# Shaping a minibinder against a Chloroflexota protein

The target was a polymerase beta nucleotidyltransferase domain-containing protein from Chloroflexota.

Target sequence: MSSRLFAASEVVIADVKRELADYLSGRPEIVFAILYGSAAEGRPFHDVDVAVYVDESQWVGQDRYAYIFMLADALAQCIPYPVDVRLIKDAPLPFRYNISRGQPIFARDPAALADFLSRTSLSSIEDDMRAVLDCLQLG

Starting binder: NNEEIEKEMEKLIKEFEILMKKLKKKGLSPILLDAKSKIMMRIVKAFRKYKSPEQREEYIELAIKFIEAIRKYLSQ

Structure prediction before any mutation:
Amino acid sequence: MSSRLFAASEVVIADVKRELADYLSGRPEIVFAILYGSAAEGRPFHDVDVAVYVDESQWVGQDRYAYIFMLADALAQCIPYPVDVRLIKDAPLPFRYNISRGQPIFARDPAALADFLSRTSLSSIEDDMRAVLDCLQLG
Amino acid sequence: NNEEIEKEMEKLIKEFEILMKKLKKKGLSPILLDAKSKIMMRIVKAFRKYKSPEQREEYIELAIKFIEAIRKYLSQ
């Protein structure tokens, strides 16, 4: 199934970040959010990829999939583009690295955001370092 | 103590450059030497980007781990 490809410009991305930040800042369970993927890189995009870090102590009894769908629908009402939502806690390291190269939208706790970025960078460098060191034995 | 942490990273950079010369004399290809240089550059860049002493010390530890692995190879 084909999807539309939207043009990314600095103005478009700035508007997207502002509209999403306005909505996300009103949800106390959201600690920080990052715009990632094609849109964040200034490339043509099919949808707006948003990663959120959620305080799970506020999720007693909540279905994660229902939350993700609700949030994606709410964000899609804020901007004229399709929105995909990913929980950062559920993302494997390769996806967390992609998320970490994105553009922050909102941070209720700036220290938590900084810690995520640093630890993801550390883990990614360590994995690549291990691969480079393995090649050392091949000559 | 940020000044001591900065001096430690500078010392590690100099040690790394010495090890890279030794690896070159041992016959590692330019491609393999470049890959190792890029790893060290990423560690240093991350170290300089983050301001927390705890975060900076983690990158010091990563640089030490990398250097020690290379030194171990050279001692064999």

Every structure and outcome here came from a computer prediction, and none was confirmed by experiment.

## The middle of the target helix and its flanks

Our first trial changed the binder's arginine 42 to leucine and isoleucine 70 to valine. The predicted effect was strongly negative. In the starting design, our incumbent, Arg42 on helix 2 lay against target Ile125 and formed a salt bridge with Asp128, while Ile70 only grazed the target. The variant could not be placed reliably, perhaps because leucine cannot pair with a charge.

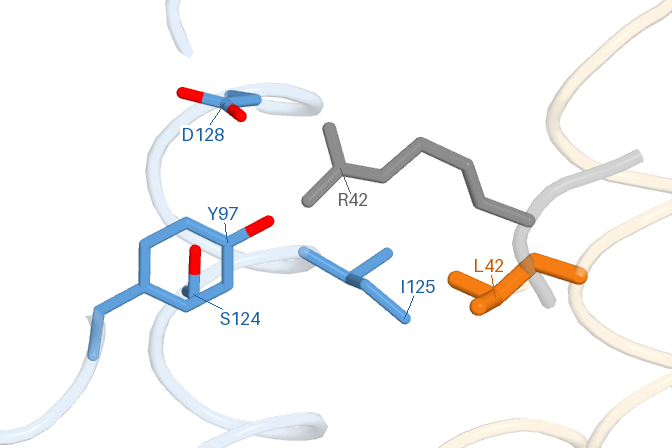
Arginine 42 to leucine, overlaid on the earlier pose, with the old side chain gray, the new one orange, and target residues including Ile125 and Asp128 blue. Dashes in these pictures mark polar contacts in a single prediction; the discussion ignores those that don't recur across predictions.

Trial 2 changed isoleucine 39 to valine and arginine 42 to lysine, and was predicted to be neutral. Val39 still covered target Asp128, Met129 and Val132, and Lys42 kept the salt bridge, suggesting that either positive side chain could serve. The incumbent stayed.

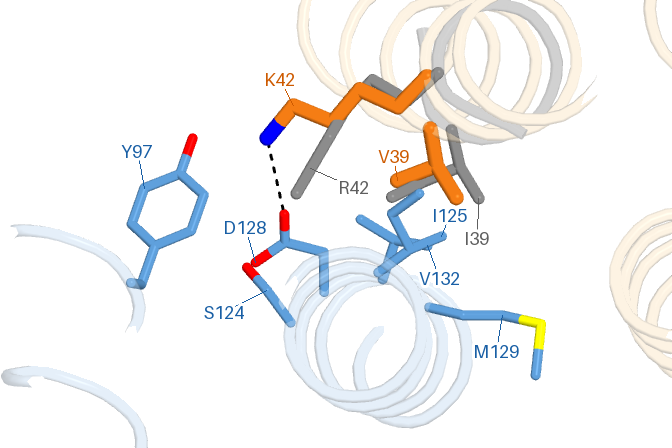
Isoleucine 39 to valine and arginine 42 to lysine, near target Asp128 and Val132.

Next came tyrosine 50 to threonine with phenylalanine 66 to tryptophan, which came out behind in the prediction. On helix 3, Trp66 kept target Met129 and Leu133 and added Val132. But the short Thr50, in a binder loop, let go of target Leu117 and Ser118, a plausible source of the cost.

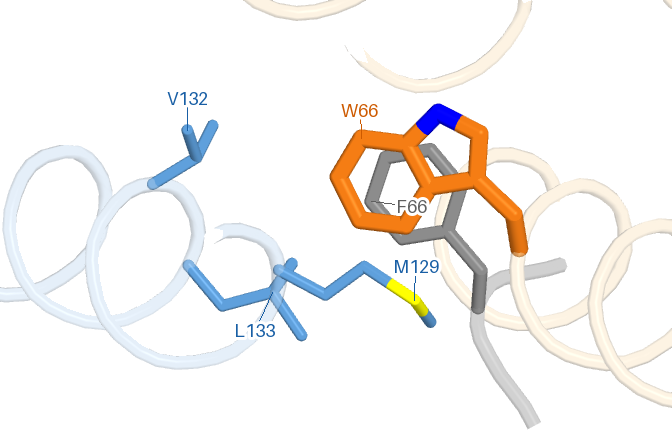
Phenylalanine 66 to tryptophan, beside target Met129, Val132 and Leu133.

Trial 4, arginine 42 to leucine with leucine 62 to tryptophan, was predicted to be severely damaging. Leu62 had nestled among target Leu122, Ile125, Glu126 and Met129. Tryptophan may have crowded that space, but no dependable complex emerged, and losing the arginine could have sufficed.

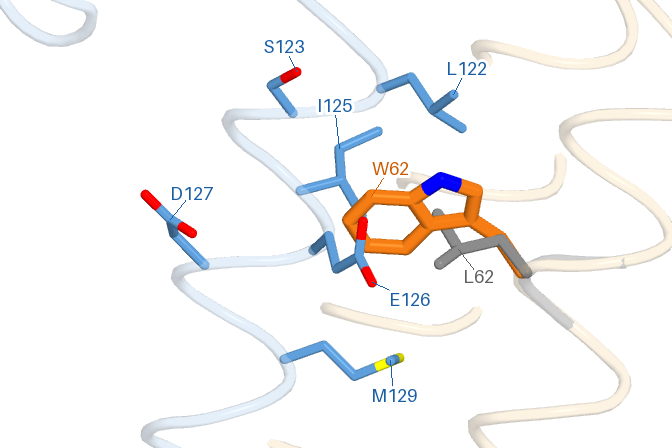
Leucine 62 to tryptophan, overlaid on the earlier pose near target Leu122 and Met129.

Trial 5 changed tyrosine 59 to leucine and lysine 65 to phenylalanine. It fell far behind in the prediction, its placement uncertain. Tyr59 had hydrogen-bonded to target Ser121 and nearby backbone, and Lys65 had paired with target Glu126. Neither replacement side chain could supply those polar links.

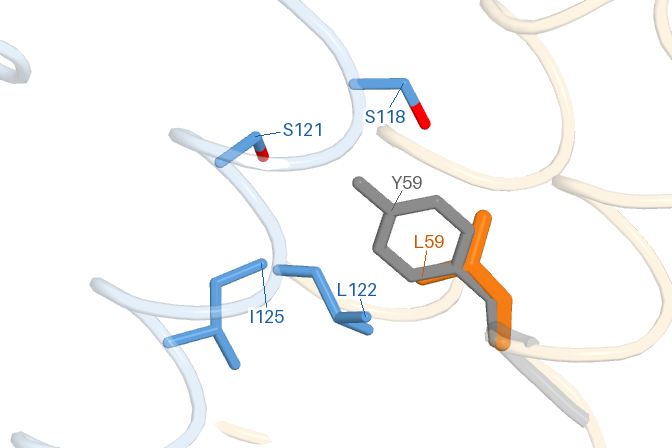
Tyrosine 59 to leucine, overlaid on the earlier pose near target Ser121 and Leu122.

For leucine 28 to alanine with arginine 42 to phenylalanine, the predicted effect was sharply negative. Leu28 had reached from a loop to target Leu136. Shortening it probably sacrificed that packing, alongside the charge at position 42, though there was no trustworthy structure to check.

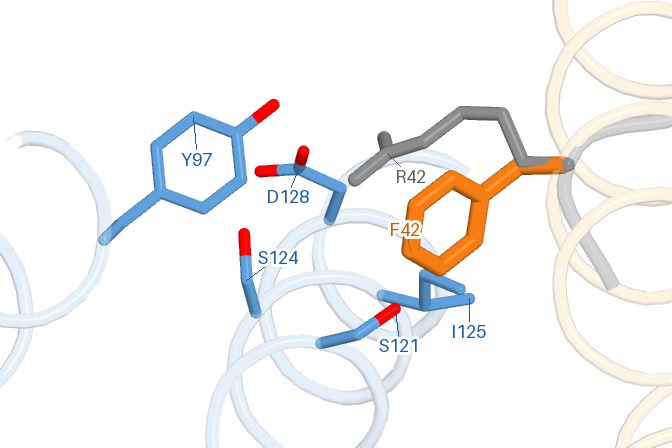
Arginine 42 to phenylalanine, overlaid on the earlier pose near target Ile125 and Asp128.

Trial 7 combined alanine 35 to leucine, isoleucine 39 to phenylalanine and glutamine 55 to threonine. It was predicted to be highly deleterious, with no clear docking position. Gln55 had touched target Ser118. Ala35 and Ile39 both faced target Val132, so enlarging them together may have overfilled that spot.

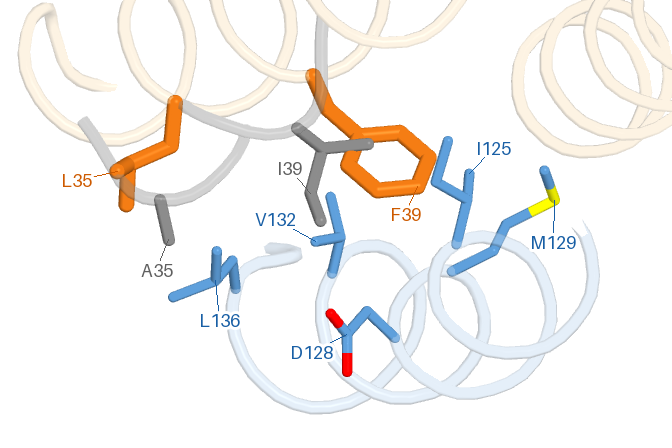
Isoleucine 39 to phenylalanine and alanine 35 to leucine, near target Met129 and Val132.

Then arginine 42 to asparagine, with alanine 69 to serine, came out far behind in the prediction. The binding arrangement was unresolved. Asparagine is polar but uncharged, so it could not replace the salt bridge, and serine put a hydroxyl where Ala69 had met the target's hydrophobic Leu133.

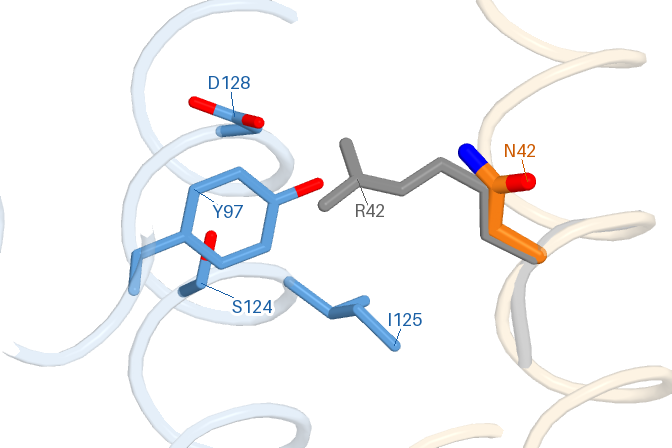
Arginine 42 to asparagine, overlaid on the earlier pose near target Ile125 and Asp128.

## The two ends of the target helix

Trial 9 changed tyrosine 50 to phenylalanine and glutamine 55 to isoleucine. The pair was predicted to be beneficial, and this design became the incumbent. Phe50 gave up a hydrogen bond to the backbone of target Leu117 but still rested on Leu117 and Ser118, and Ile55 kept the contact with Ser118. More hydrophobic side chains apparently suited this end, though neither was tested alone.

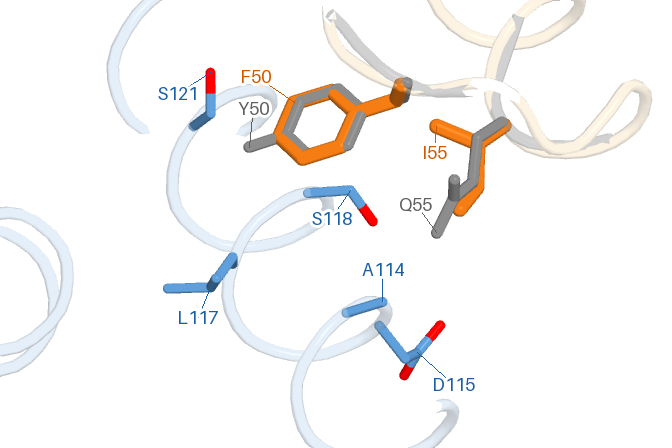
Tyrosine 50 to phenylalanine and glutamine 55 to isoleucine, near target Leu117 and Ser118.

Trial 10 changed lysine 65 to methionine, isoleucine 70 to phenylalanine and tyrosine 73 to phenylalanine. The predicted effect was strongly negative. Both new rings touched target Leu136, as Tyr73 had, but Met65 lost the lysine's bridge to target Glu126 and its packing on Met129. Extra packing at the end seemingly could not compensate.

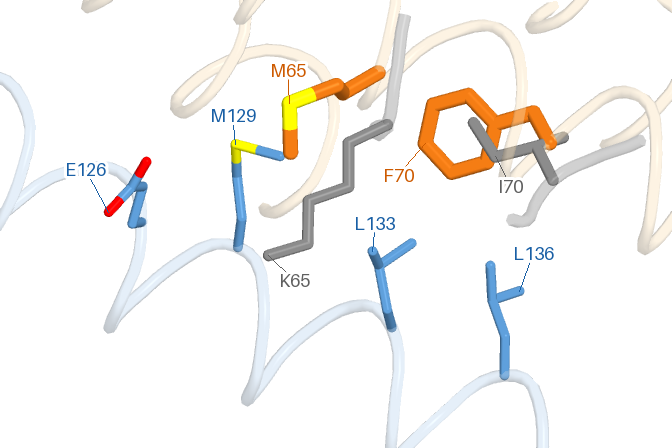
Lysine 65 to methionine and isoleucine 70 to phenylalanine, near target Glu126 and Leu136.

Next, isoleucine 39 to leucine, phenylalanine 50 to tyrosine and isoleucine 55 to leucine were together predicted to be deleterious. Leu55 kept target Ser118, but Leu39 lost target Asp128 and Tyr50 lost target Leu117. Binder Lys65 also lost its salt bridge, and new contacts around target Val132 and Cys135 apparently fell short of balancing this.

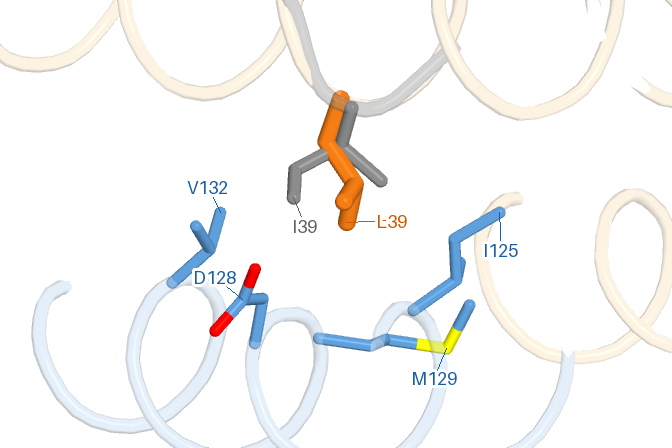
Isoleucine 39 to leucine, beside target Asp128, Met129 and Val132.

Trial 12, leucine 32 to lysine with tyrosine 59 to threonine, came out ahead in the prediction and became the incumbent. Leu32 had made no lasting contact, whereas Lys32 hydrogen-bonded to the backbone of target Gly139. Thr59 shed the tyrosine's hydrogen bonds but stayed against target Leu122, and binder Glu54 gained a salt bridge to target Arg119. The new links may have outweighed those lost.

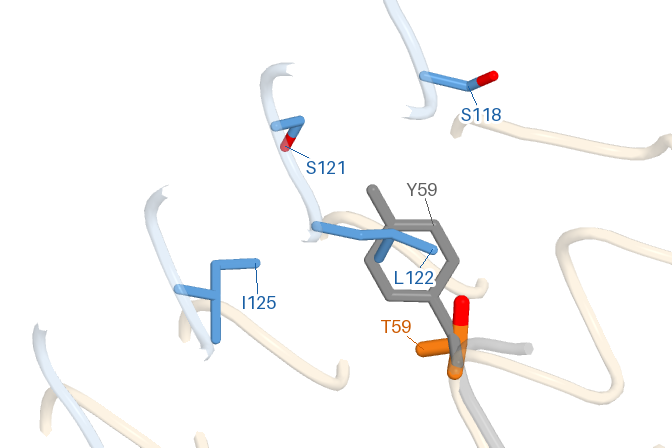
Tyrosine 59 to threonine, beside target Ser118, Ser121 and Leu122.

## The binder's third helix and its neighbours

Trial 13 changed alanine 35 to glycine, glutamate 54 to aspartate and phenylalanine 66 to methionine. It was predicted to be very damaging and gave no reliable complex. Phe66 had covered target Met129, Val132 and Leu133, a patch that flexible methionine might fill less well. Glycine could also have loosened helix 2, and aspartate shortened the reach toward target Arg119.

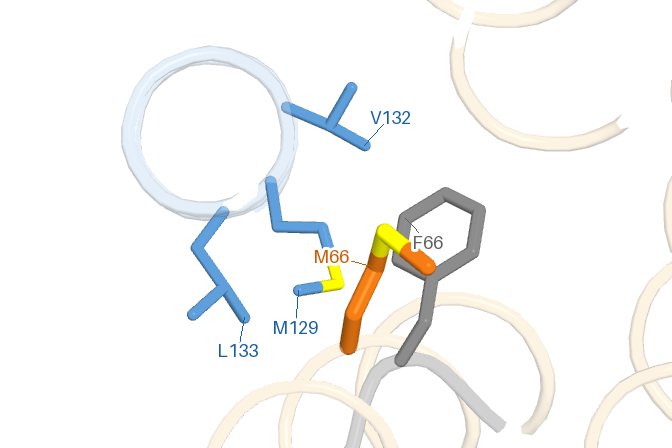
Phenylalanine 66 to methionine, beside target Met129, Val132 and Leu133.

With lysine 36 to leucine, glutamate 54 to tyrosine and leucine 62 to asparagine, the predicted effect was negative. Leu36 lost target Leu136, and Asn62 lost target Leu122. Tyr54 and Asn62 hydrogen-bonded to target Arg119 and Glu126 respectively, but the salt bridges to both disappeared, probably a poor exchange.

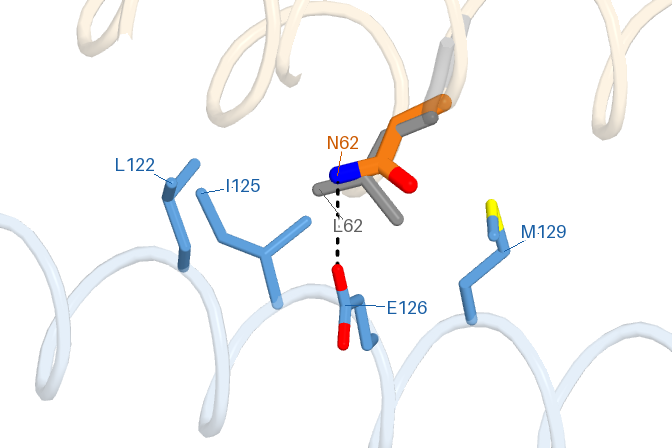
Leucine 62 to asparagine, beside target Leu122 and Glu126.

Trial 15 brought glutamate 54 to leucine, isoleucine 55 to threonine and phenylalanine 66 to leucine. It landed far behind in the prediction, without a convincing placement. The changes removed a charge facing target Arg119, hydrophobic bulk against target Ser118 and Leu122, and the ring over target Met129. Any could have mattered.

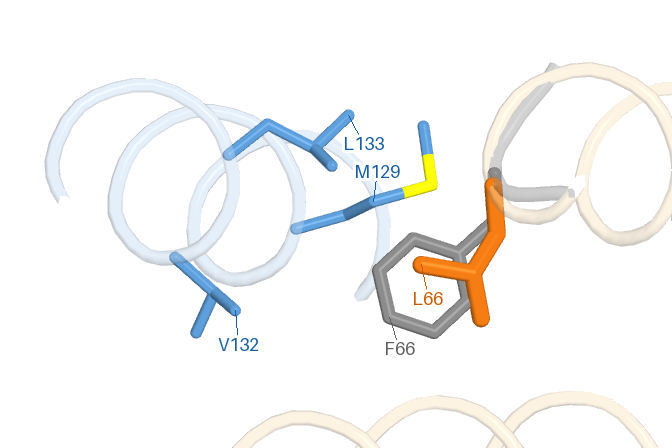
Phenylalanine 66 to leucine, overlaid on the earlier pose near target Met129 and Leu133.

Then came glutamate 58 to aspartate and tyrosine 73 to phenylalanine, predicted to be highly deleterious. Glu58 had paired with target Arg119, and Tyr73 had leaned on target Leu136. Those contacts did not readily explain why such conservative changes left the binder's position in doubt.

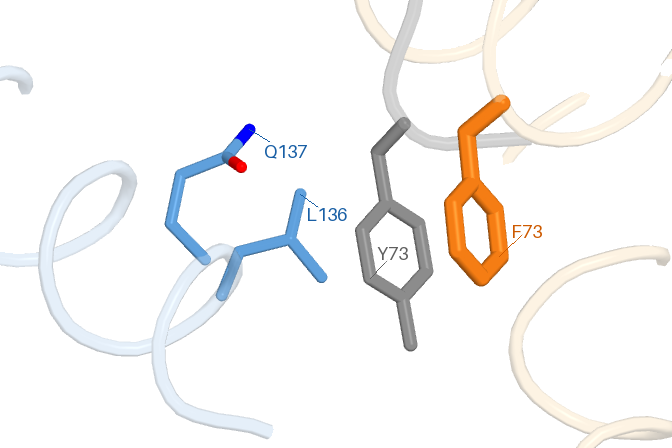
Tyrosine 73 to phenylalanine, overlaid on the earlier pose near target Leu136 and Gln137.

Trial 17 changed leucine 23 to tyrosine, phenylalanine 50 to leucine and isoleucine 70 to tyrosine. The predicted effect was heavily negative, with no settled complex. Phe50 had spanned target Leu117, Ser118 and Ser121, which leucine might cover poorly. Leu23, on helix 1, and Ile70 had only brushed target Leu136, so tyrosines there may have disturbed the binder's own packing.

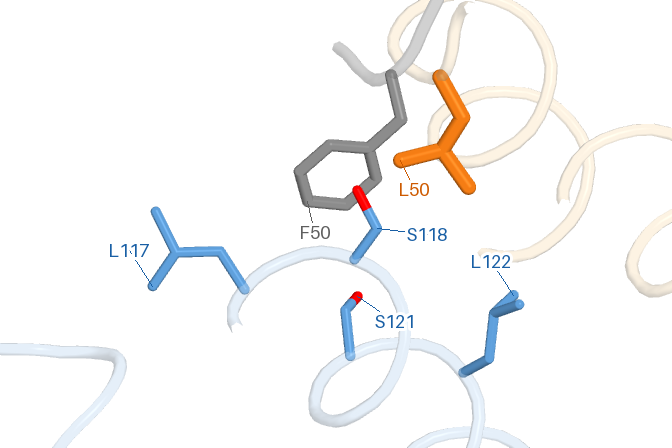
Phenylalanine 50 to leucine, beside target Leu117, Ser118 and Ser121.

## Around target Ser121 and Leu122

Trial 18 combined alanine 46 to leucine, isoleucine 55 to phenylalanine and leucine 62 to glutamate. It was predicted to be severely damaging, and the binder found no dependable position. Leu62 had touched target Leu122 and Glu126, so glutamate there risked charge repulsion. Enlarging Ala46 and Ile55, both near target Leu122, may have added crowding.

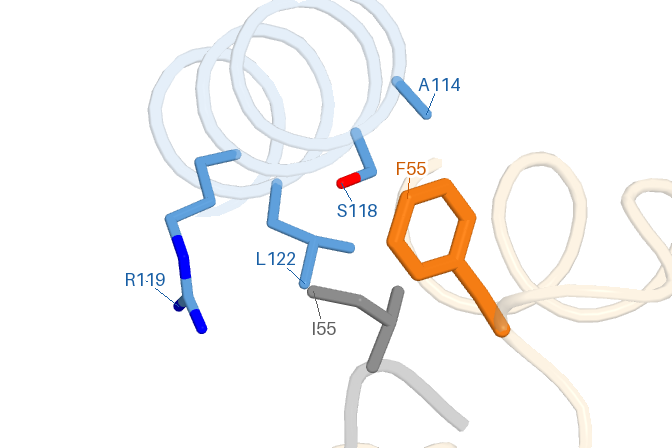
Isoleucine 55 to phenylalanine, overlaid on the earlier pose near target Ser118 and Leu122.

Trial 19 combined alanine 46 to glutamate, glutamate 58 to asparagine and threonine 59 to phenylalanine. It was predicted to be advantageous and became the incumbent. Where Ala46 had hardly reached the target, Glu46 hydrogen-bonded to its Ser121 and lay against Ile125. Asn58 met target Leu122, and Phe59 kept that residue while adding Ser118. This fuller coverage seemingly outweighed losing the salt bridges to target Arg119.

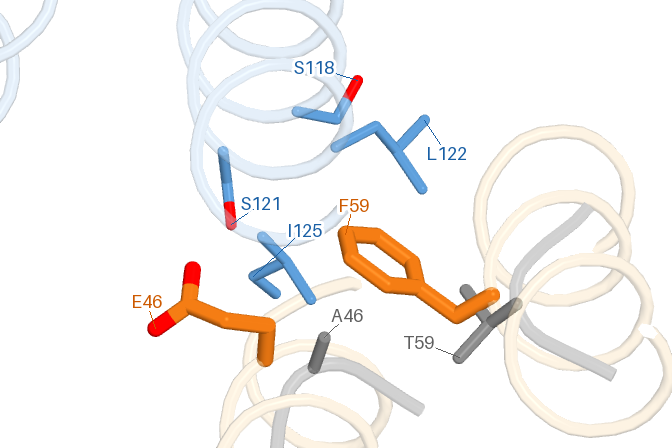
Threonine 59 to phenylalanine and alanine 46 to glutamate, near target Ser121 and Leu122.

## The whole interface

The best design carried the changes from trials 9, 12 and 19, and came out far ahead of the start in the prediction.

Final binder: NNEEIEKEMEKLIKEFEILMKKLKKKGLSPIKLDAKSKIMMRIVKEFRKFKSPEIRENFIELAIKFIEAIRKYLSQ

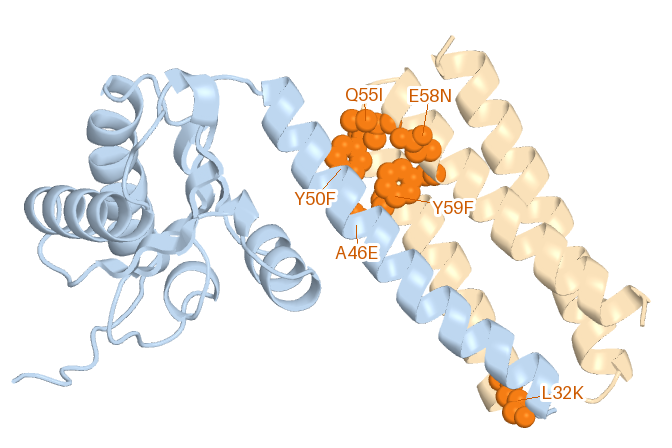
The final complex, with the target pale blue, the binder pale orange and side chains that differ from the start as orange spheres.

So what did this target want? The predictions favored hydrophobic cover along its helix: binder Ile39, Ile43, Leu62, Phe66 and Ala69 over target Leu122, Ile125, Met129, Val132 and Leu133, with binder Leu28, Lys36 and Tyr73 around target Leu136. They also favored positive charges alongside, with arginine or lysine at binder position 42 for target Asp128, and lysine at 65 for target Glu126.

The predicted gains, always from grouped changes, came with hydrophobic Phe50, Ile55 and Phe59 near target Ser118, Asn58 on target Leu122, and hydrogen bonds from Glu46 and Lys32 to target Ser121 and Gly139. The predictions favored avoiding uncharged residues at binder positions 42 and 65, nonaromatic ones at 50 and 66, and polar or very bulky ones at 62, although each of those was only ever tried alongside other changes.